Engineer: The target is the penicillinase repressor from Bacteroidota, possibly just one domain of it.

Target sequence: MDIELTKAEEKVMKILWSIKKGAIRDVVARYEEPKPAYTTVATIMKILEGKKIVGRRPIANSHEYFPLVEKSEYTQGFLKSFMKKYFSNSFKHLVSEFSNKEAMSTKEMEELIEHFQQKIAEKDGNKKEGSEQNNQENK

Starting minibinder: SPEEARLEREIDELLKELERLVDKYPGIPEELAMMVKFVRTQMEEFEYSARVLRLIKKFLKGLLEIIKEKIAEIEAQ

Backbone model:
């Protein structure tokens, strides 16, 4: 899943995932002060609808929006895309810099990266069977 | 465990500081900003043993040093 969201789009989606569904004013209400204009959120929602990331349905005199992409799908896509795009280049740069600063040994860095990869792979393997069952495997 | 809870709080504090710096200084390389987001997402999605949490804390401290150096370079411009 290669879903890319701008910072503004991600903010709207995080609210929508939290409330499950809502009208534009319900989403605006969840922002901290200062709240965005109604029209700003409406514009973002239209973009997300065009990307088929949110759906909408009529309710009374308005529209109700809801996610078409689950939060877990988005976050897994981000984690996998990060590992694919940045891992080889980012890892090489960090190993050199951390070793020079004596902040973290190469061995410790490799161990940490392996743990990150393992968690991503384990959750991805259980994705179709229900994500909540994964939380017991490390305890 | 009390150790895991303490480490998780310390990691959260480090991530908050890193996130603040990345937001304040757009000149920080995108690669570093994405690394901060990656670790934050890892902490939100997964649970780790105290051993791995200690590694994550070391990593974030090192990342903070690197980011502070980039900020010093930006401010020297």
């Amino acid at each position: 899943m290669d879903i890319e969201l701008t910072k503004a789009e991600e903010k709207v989606m995080k609210i929508l995932w939290s409330i499950k569904k809502g009208a534009i004013r319900d989403v605006v209400a969840r922002y901290e002060e200062p709240k965005p204009a109604y029209t700003t959120v409406a514009t973002i929602m239209k973009i997300l609808e065009g990307k088929k990331i949110v759906g909408r349905r009529p309710i009374a005199n308005s529209h109700e929006y809801f996610p078409l992409v689950e939060k877990s799908e988005y976050t897994q896509g981000f984690l996998k895309s990060f590992m694919k795009k940045y891992f080889s280049n980012s890892f090489k740069h960090l190993v050199s810099e951390f070793s020079n600063k004596e902040a973290m040994s190469t061995k410790e860095m490799e161990e940490l990266i392996e743990h990150f990869q393992q968690k991503i792979a384990e959750k991805d393997g259980n994705k179709k069977e229900g994500s909540e069952q994964n939380n017991q495997e490390n305890k | 465990s009390p150790e895991e809870a303490r480490l998780e709080r310390e990691i959260d504090e480090l991530l908050k500081e890193l996130e603040r710096l990345v937001d304040k200084y757009p000149g920080i390389p995108e690669e570093l900003a994405m690394m901060v987001k990656f670790v934050r997402t890892q902490m939100e999605e997964f649970e780790y043993s105290a051993r791995v949490l200690r590694l994550i804390k070391k990593f974030l401290k090192g990342l903070l040093e690197i980011i502070k150096e980039k900020i010093a370079e930006i401010e020297a411009q």

Analyst: All structures and binding effects here are computed estimates that experiments would have to confirm.

Engineer: The first round is K37->R in the binder's second helix, where the lysine pairs with target E10 and rests on F78. I say it impairs recognition. True?

Analyst: Not true; predicted recognition improves, making this the current lead. Arginine keeps both contacts and adds hydrogen bonds to target Y74 and the L5 backbone. Its broad guanidinium group probably helps by bridging several partners.

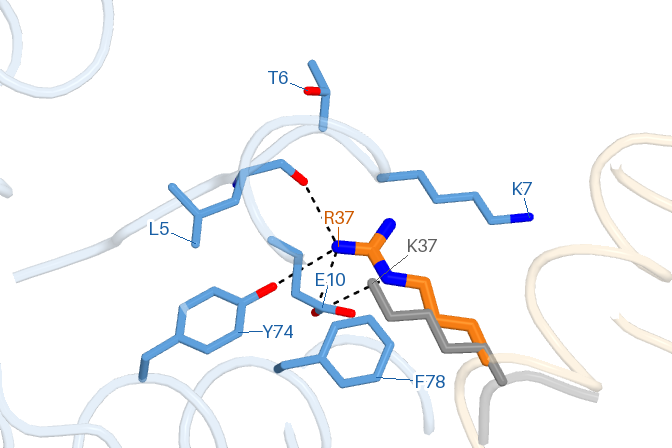
K37->R near target L5, E10, Y74 and F78, with the old side chain gray, the new one orange and target residues blue. In every panel, a dashed line is a polar contact in that particular model; only those that persist from model to model count as bonds in the text.

Engineer: Binder L55, in the third helix, lies against target M104, E108, E111 and L112. Is binding impaired by L55->A?

Analyst: No, predicted binding is preserved, and the lead stands. Alanine only grazes target M104 and L112, so leucine's bulk seems dispensable here.

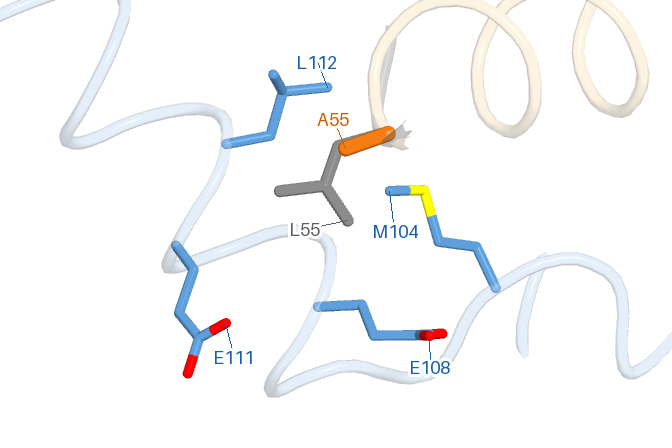
L55->A beside target M104, E108, E111 and L112.

Engineer: Assume D23->E + F38->R + V52->W. In the first helix, D23 pairs with target K7. F38, in the second, sits among target L79, F82, M83, F116 and I120, while V52, in the third, meets H115. Is binding predicted to drop?

Analyst: Yes, steeply. Tryptophan adds contacts, but the K7 pairing disappears and arginine hardly engages the target. Putting charge into that hydrophobic patch is the likeliest cause, though no edit is isolated.

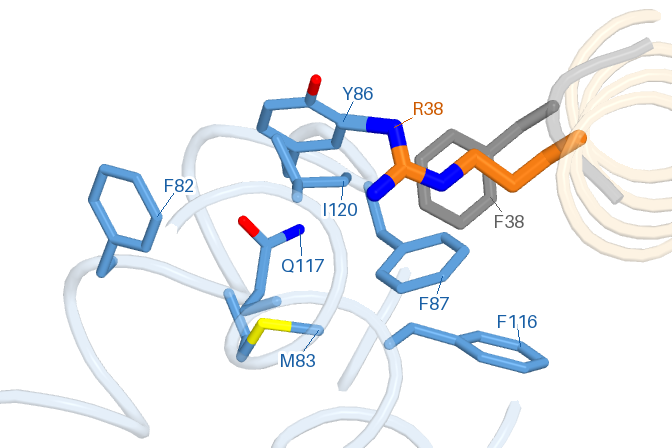
F38->R among target F82, M83, F87, F116 and I120.

Engineer: What happens with E65->L, where the third-helix glutamate leans on target K101?

Analyst: Predicted binding stays level, so the lead is unchanged. Leucine leans on the same lysine, suggesting this contact needs no charge.

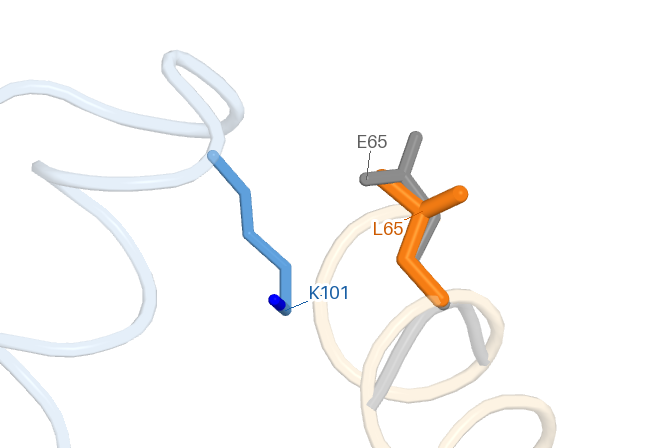
E65->L next to target K101.

Engineer: Binder R51, early in the third helix, forms a salt bridge with target E111. R51->E would impair recognition. True?

Analyst: Not true; modelled recognition holds steady and the lead stays. Two acids now sit close together, so the bridge apparently contributes little, perhaps because water screens these charges.

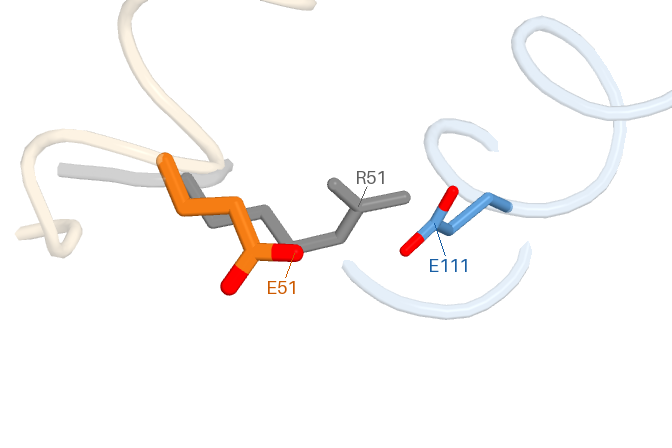
R51->E facing target E111.

Engineer: V22, in the binder's first helix, just brushes target K7. Is binding impaired by V22->L?

Analyst: No, it is predicted to hold, leaving the lead as it is. Leucine also only brushes K7, so the extra carbon seems to find no use.

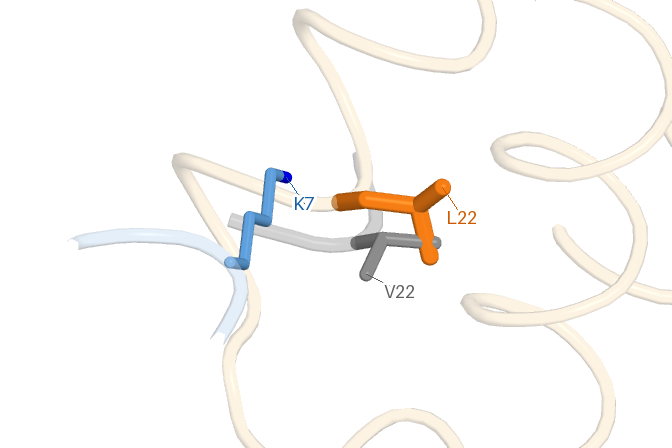
V22->L near target K7.

Engineer: Assume E31->M + M35->T + Q42->M, all in the second helix. E31 grazes target S90, M35 contacts F82, S90 and L94, and Q42 contacts L79 and F116. Is binding predicted to drop?

Analyst: No, it's predicted to rise, and this becomes the current lead. M31 settles against target Y86, T35 keeps F82, and M42 additionally reaches I120. Methionines plausibly suit these oily surfaces better than polar residues, but the credit belongs to the set.

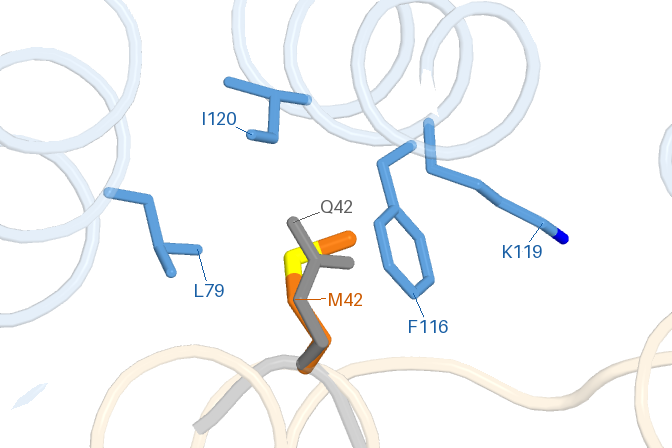
Q42->M beside target L79, F116 and I120.

Engineer: What happens with L18->S + M34->E + I66->M? First-helix L18 has no lasting target contact. Second-helix M34 touches target F78, F82 and Y86, and third-helix I66 touches E97, F98 and K101.

Analyst: Predicted binding improves, giving a new lead. S18 stays clear of the target, M66 keeps F98, and E34 keeps F82 and Y86. Nearby, binder E30 gains a salt bridge to target K85 and a hydrogen bond to Y86. That polar attachment may explain the gain, though this round cannot assign it to one edit.

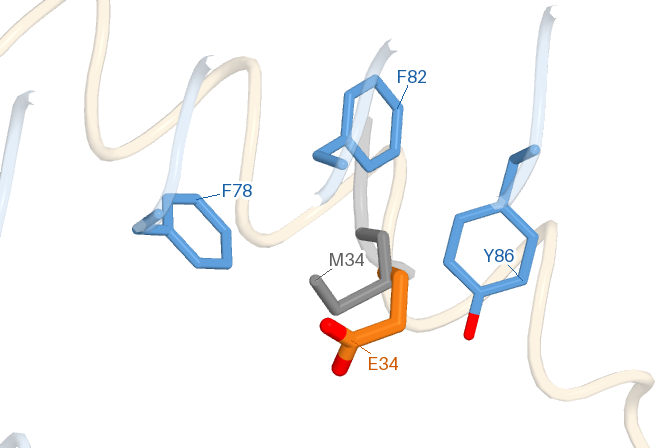
M34->E against target F78, F82 and Y86.

Engineer: M31->E + R37->K + M42->Q restores starting residues. In the lead, M31 touches target Y86, F87 and F98, R37 engages L5, E10, Y74 and F78, and M42 touches L79, F116 and I120. This would impair recognition. True?

Analyst: True, predicted recognition suffers badly. E31 leaves the target's aromatic rings, K37 loses the L5 backbone, and Q42 loses I120. Binder E30 also lets go. This supports the earlier gains collectively without ranking them.

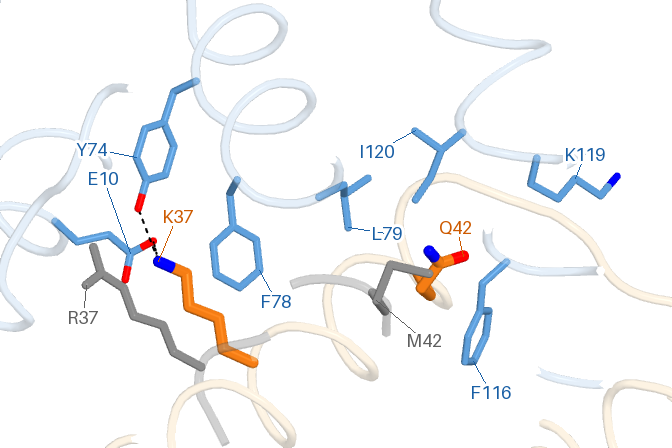
R37->K and M42->Q with target E10, Y74, F78, L79, F116 and I120.

Engineer: Is binding impaired by E34->V + T41->F + R51->Y? E34 touches target F82 and Y86, second-helix T41 touches F78 and L79, and R51 pairs with E111.

Analyst: Yes, severely in the prediction. F41 spreads over target E10, K14, Y74, T75 and F78, and Y51 hydrogen-bonds to E111. However, V34 loses Y86 and binder E30 detaches. The large ring may disturb how the helix sits, but its share is unknown.

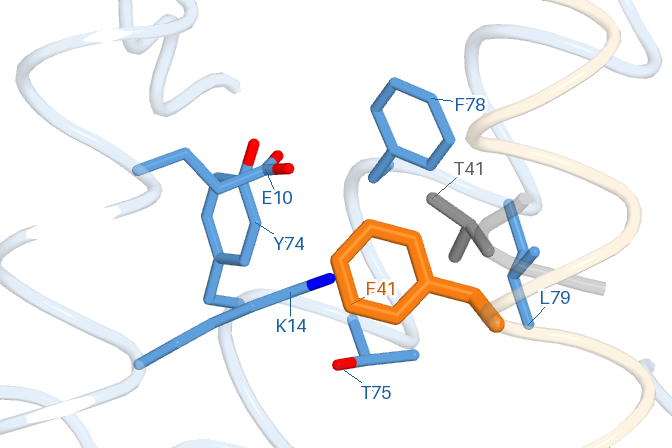
T41->F among target E10, K14, Y74, T75 and F78.

Engineer: Assume F38->L + F46->E + F59->V. F38 contacts target L79, F82, L94, F116 and I120. Loop residue F46 rests on target K119 and K123, and third-helix F59 on L94, V95, F98 and L112. Is binding predicted to drop?

Analyst: Yes, sharply, and the binder shifts position. E46 pairs with target K123, but L38 loses L94 and I120, while V59 moves toward M104 and M109. Smaller side chains probably cannot fill the spaces that the rings occupied.

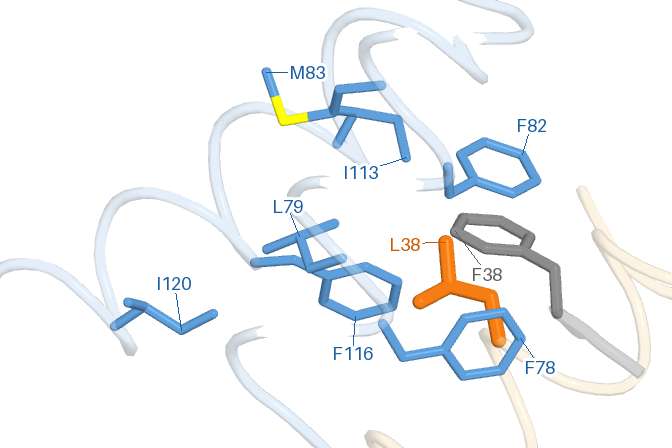
F38->L among target F78, L79, F82, F116 and I120.

Engineer: What happens with E34->D + E47->Q + L63->W? E34 lies against target F82 and Y86, loop residue E47 makes a backbone hydrogen bond with K119, and third-helix L63 touches F98.

Analyst: Predicted binding deteriorates. Q47 keeps the backbone bond and W63 adds target L94. D34 hydrogen-bonds to target Y86 while binder E30 loses that tyrosine. The shorter acid may displace a better partner, although tryptophan's bulk could also matter.

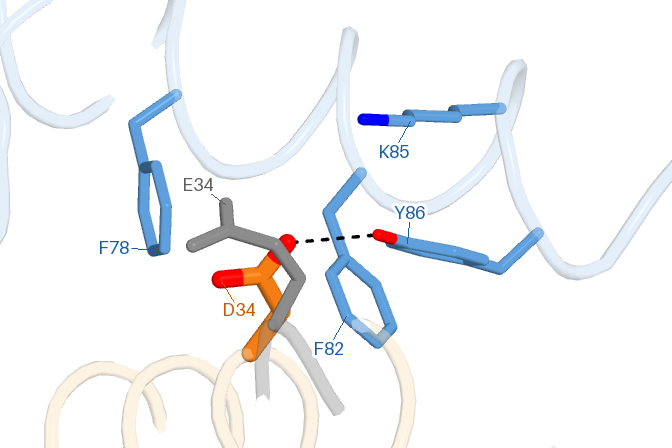
E34->D near target F82, K85 and Y86.

Engineer: Second-helix E45 pairs with target K71 and K123 and touches T75, while E47 bonds to K119. Third-helix K58 engages target E108, M104 and the A103 backbone. E45->I + E47->D + K58->S would impair recognition. True?

Analyst: True, and the predicted loss is large. D47 retains the backbone bond, but I45 cannot form salt bridges and S58 scarcely reaches the target. Losing those charged links is the likely cost.

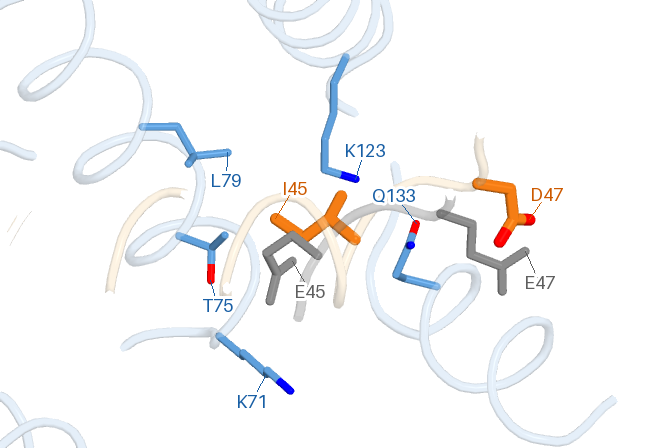
E45->I and E47->D with target K71, T75 and K123.

Engineer: Is binding impaired by K16->A + E34->S + L63->I? First-helix K16 grazes target E32, E34 touches F82 and Y86, and L63 touches F98.

Analyst: Yes, it's predicted to weaken. A16 makes no lasting contact and I63 slips off target F98. Serine keeps both aromatic neighbours, yet binder E30 releases K85 and Y86. Either that release or the loss of F98 could be responsible.

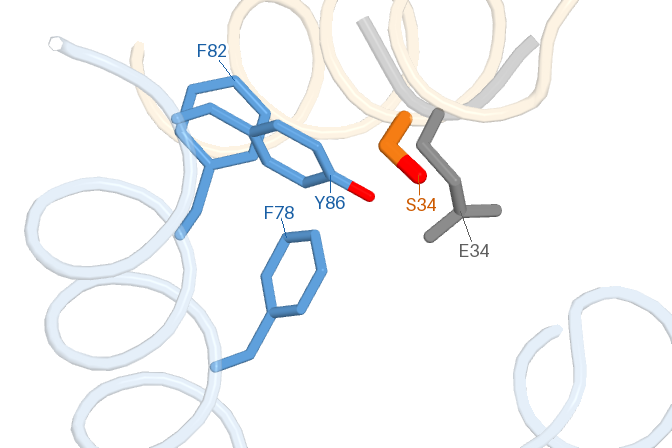
E34->S beside target F78, F82 and Y86.

Engineer: Assume E34->R + E44->Q + E47->D. E34 rests on target F82 and Y86, second-helix E44 pairs with K14, and E47 bonds to K119. Is binding predicted to drop?

Analyst: Yes, by a wide margin. R34 leaves the rings and pairs with target E4, close to the like-charged K85. Q44 gives up its salt bridge, D47 keeps its bond, and binder E30 detaches. Removing acids near target lysines and adding a positive charge probably combine badly.

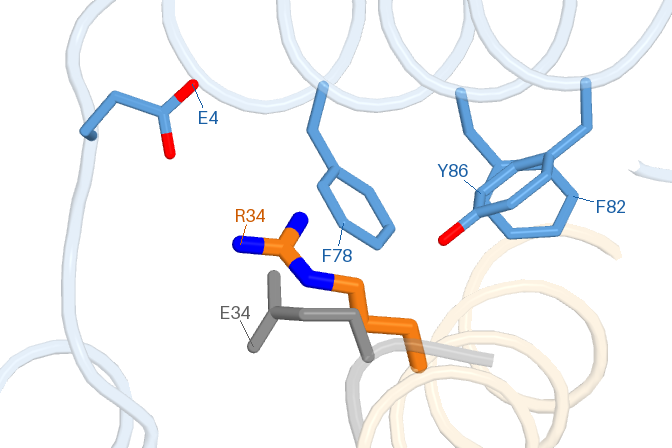
E34->R near target E4, F82 and Y86.

Engineer: What happens with E34->M alone, returning methionine to the spot beside target F82 and Y86?

Analyst: Predicted binding declines. Methionine touches target F78 and F82 but misses Y86, and binder E30 loses its hold. This isolates a benefit of glutamate at 34, perhaps through favoring the arrangement in which E30 reaches the target.

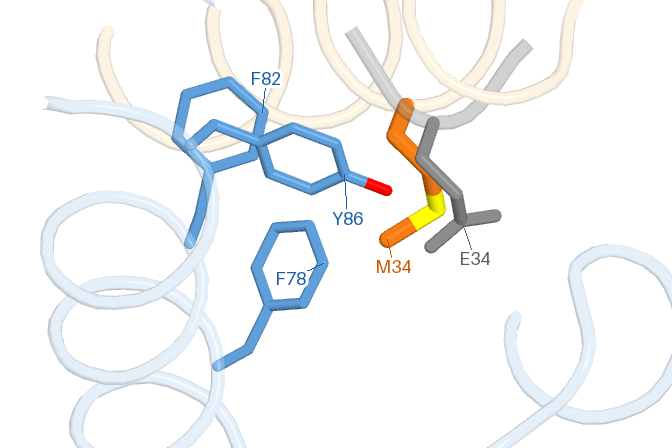
E34->M beside target F78, F82 and Y86.

Engineer: L55 now touches target E108, E111 and L112. L55->D would impair recognition. True?

Analyst: True, modelled recognition falls. Aspartate contacts target M104 and L112 but lies close to E108. Since alanine was tolerated on an earlier lead, charge in this acidic, partly oily spot is a likelier problem than size. Binder E30 also loses target Y86 despite being far from the edit, so that contact may simply be fragile.

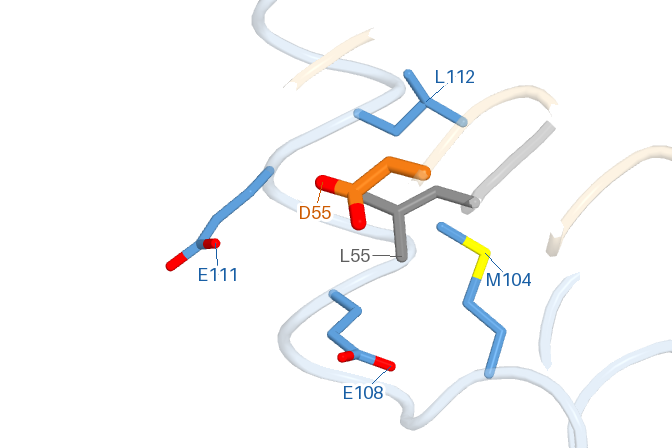
L55->D among target M104, E108, E111 and L112.

Engineer: Is binding impaired by M31->R + L32->F + E45->Y? M31 touches target Y86, F87 and F98, its binder neighbour L32 touches F98, and E45 pairs with K71 and K123.

Analyst: Yes, heavily, by prediction. R31 pairs with target E97 but abandons F87 and F98, and F32 also leaves F98. Y45 lies against target T75 and K123 without salt bridges. The design probably suffers from losing both hydrophobic contact and charge pairing.

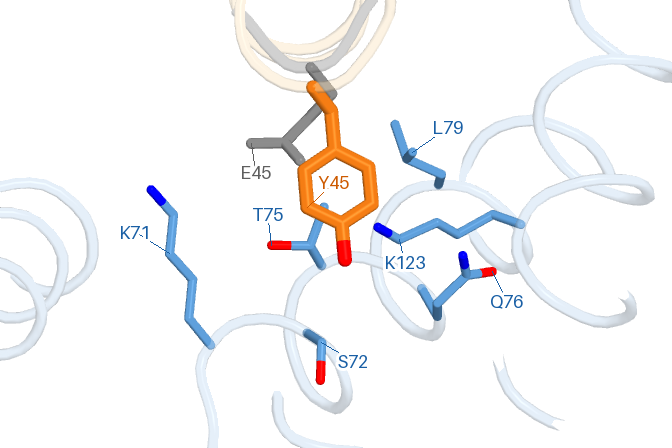
E45->Y with target K71, T75 and K123.

Engineer: Assume E34->I, again beside target F82 and Y86. Is binding predicted to drop?

Analyst: Yes, it's predicted to drop. Isoleucine keeps both rings and adds target F78, but binder E30 comes away. As with methionine, a hydrophobic side chain seems unable to replace glutamate here.

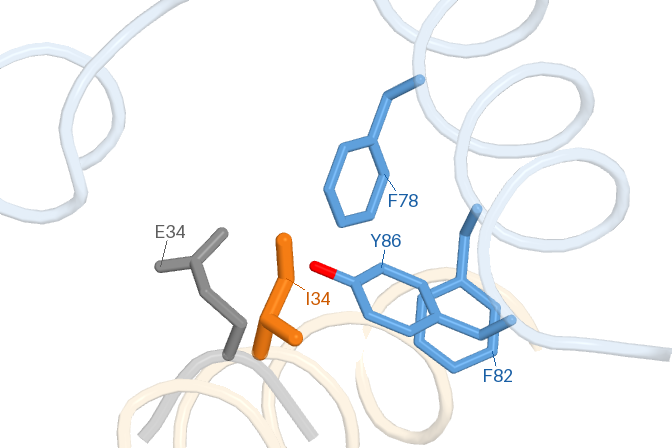
E34->I against target F78, F82 and Y86.

Engineer: Which design is best overall?

Analyst: The lead from round eight, carrying L18->S + E31->M + M34->E + M35->T + K37->R + Q42->M + I66->M. It is predicted to bind far better than the starting design, with a confidently modelled interface.

Final sequence: SPEEARLEREIDELLKESERLVDKYPGIPEMLAETVRFVRTMMEEFEYSARVLRLIKKFLKGLLEMIKEKIAEIEAQ

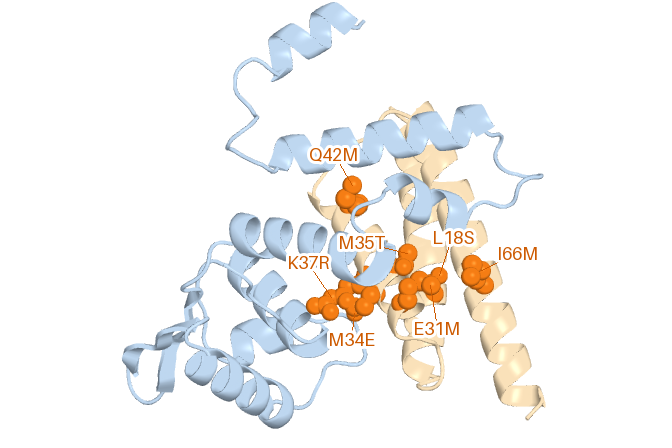
The whole final complex, with the target pale blue, the binder pale orange and side chains that differ from the start as orange spheres.

Engineer: What does this target want from a binder?

Analyst: The predictions favor a hydrophobic centre supplied by the second and third helices. Binder F38 and M42 cover the patch around target L79, F116 and I120, while M31, L32, F59 and L63 gather around target F98. Around that centre, they favor arginine at 37 for target L5, E10 and Y74, and glutamate at 34, with E30 reaching target K85 and Y86. Single edits support the choices at 34 and 37. Grouped edits suggest keeping the hydrophobic residues, along with binder E44 and E45 facing target lysines and K58 facing E108.

Binder positions 22, 51 and 65 tolerate the edits tried, and 55 accepts alanine. The predictions disfavor aspartate at 55 and methionine or isoleucine at 34. Less certainly, they warn against charge at 31 or 38, smaller residues at 38 and 59, a bulky ring at 41 and loss of the acid at 45. Added contacts alone do not reliably improve predicted binding.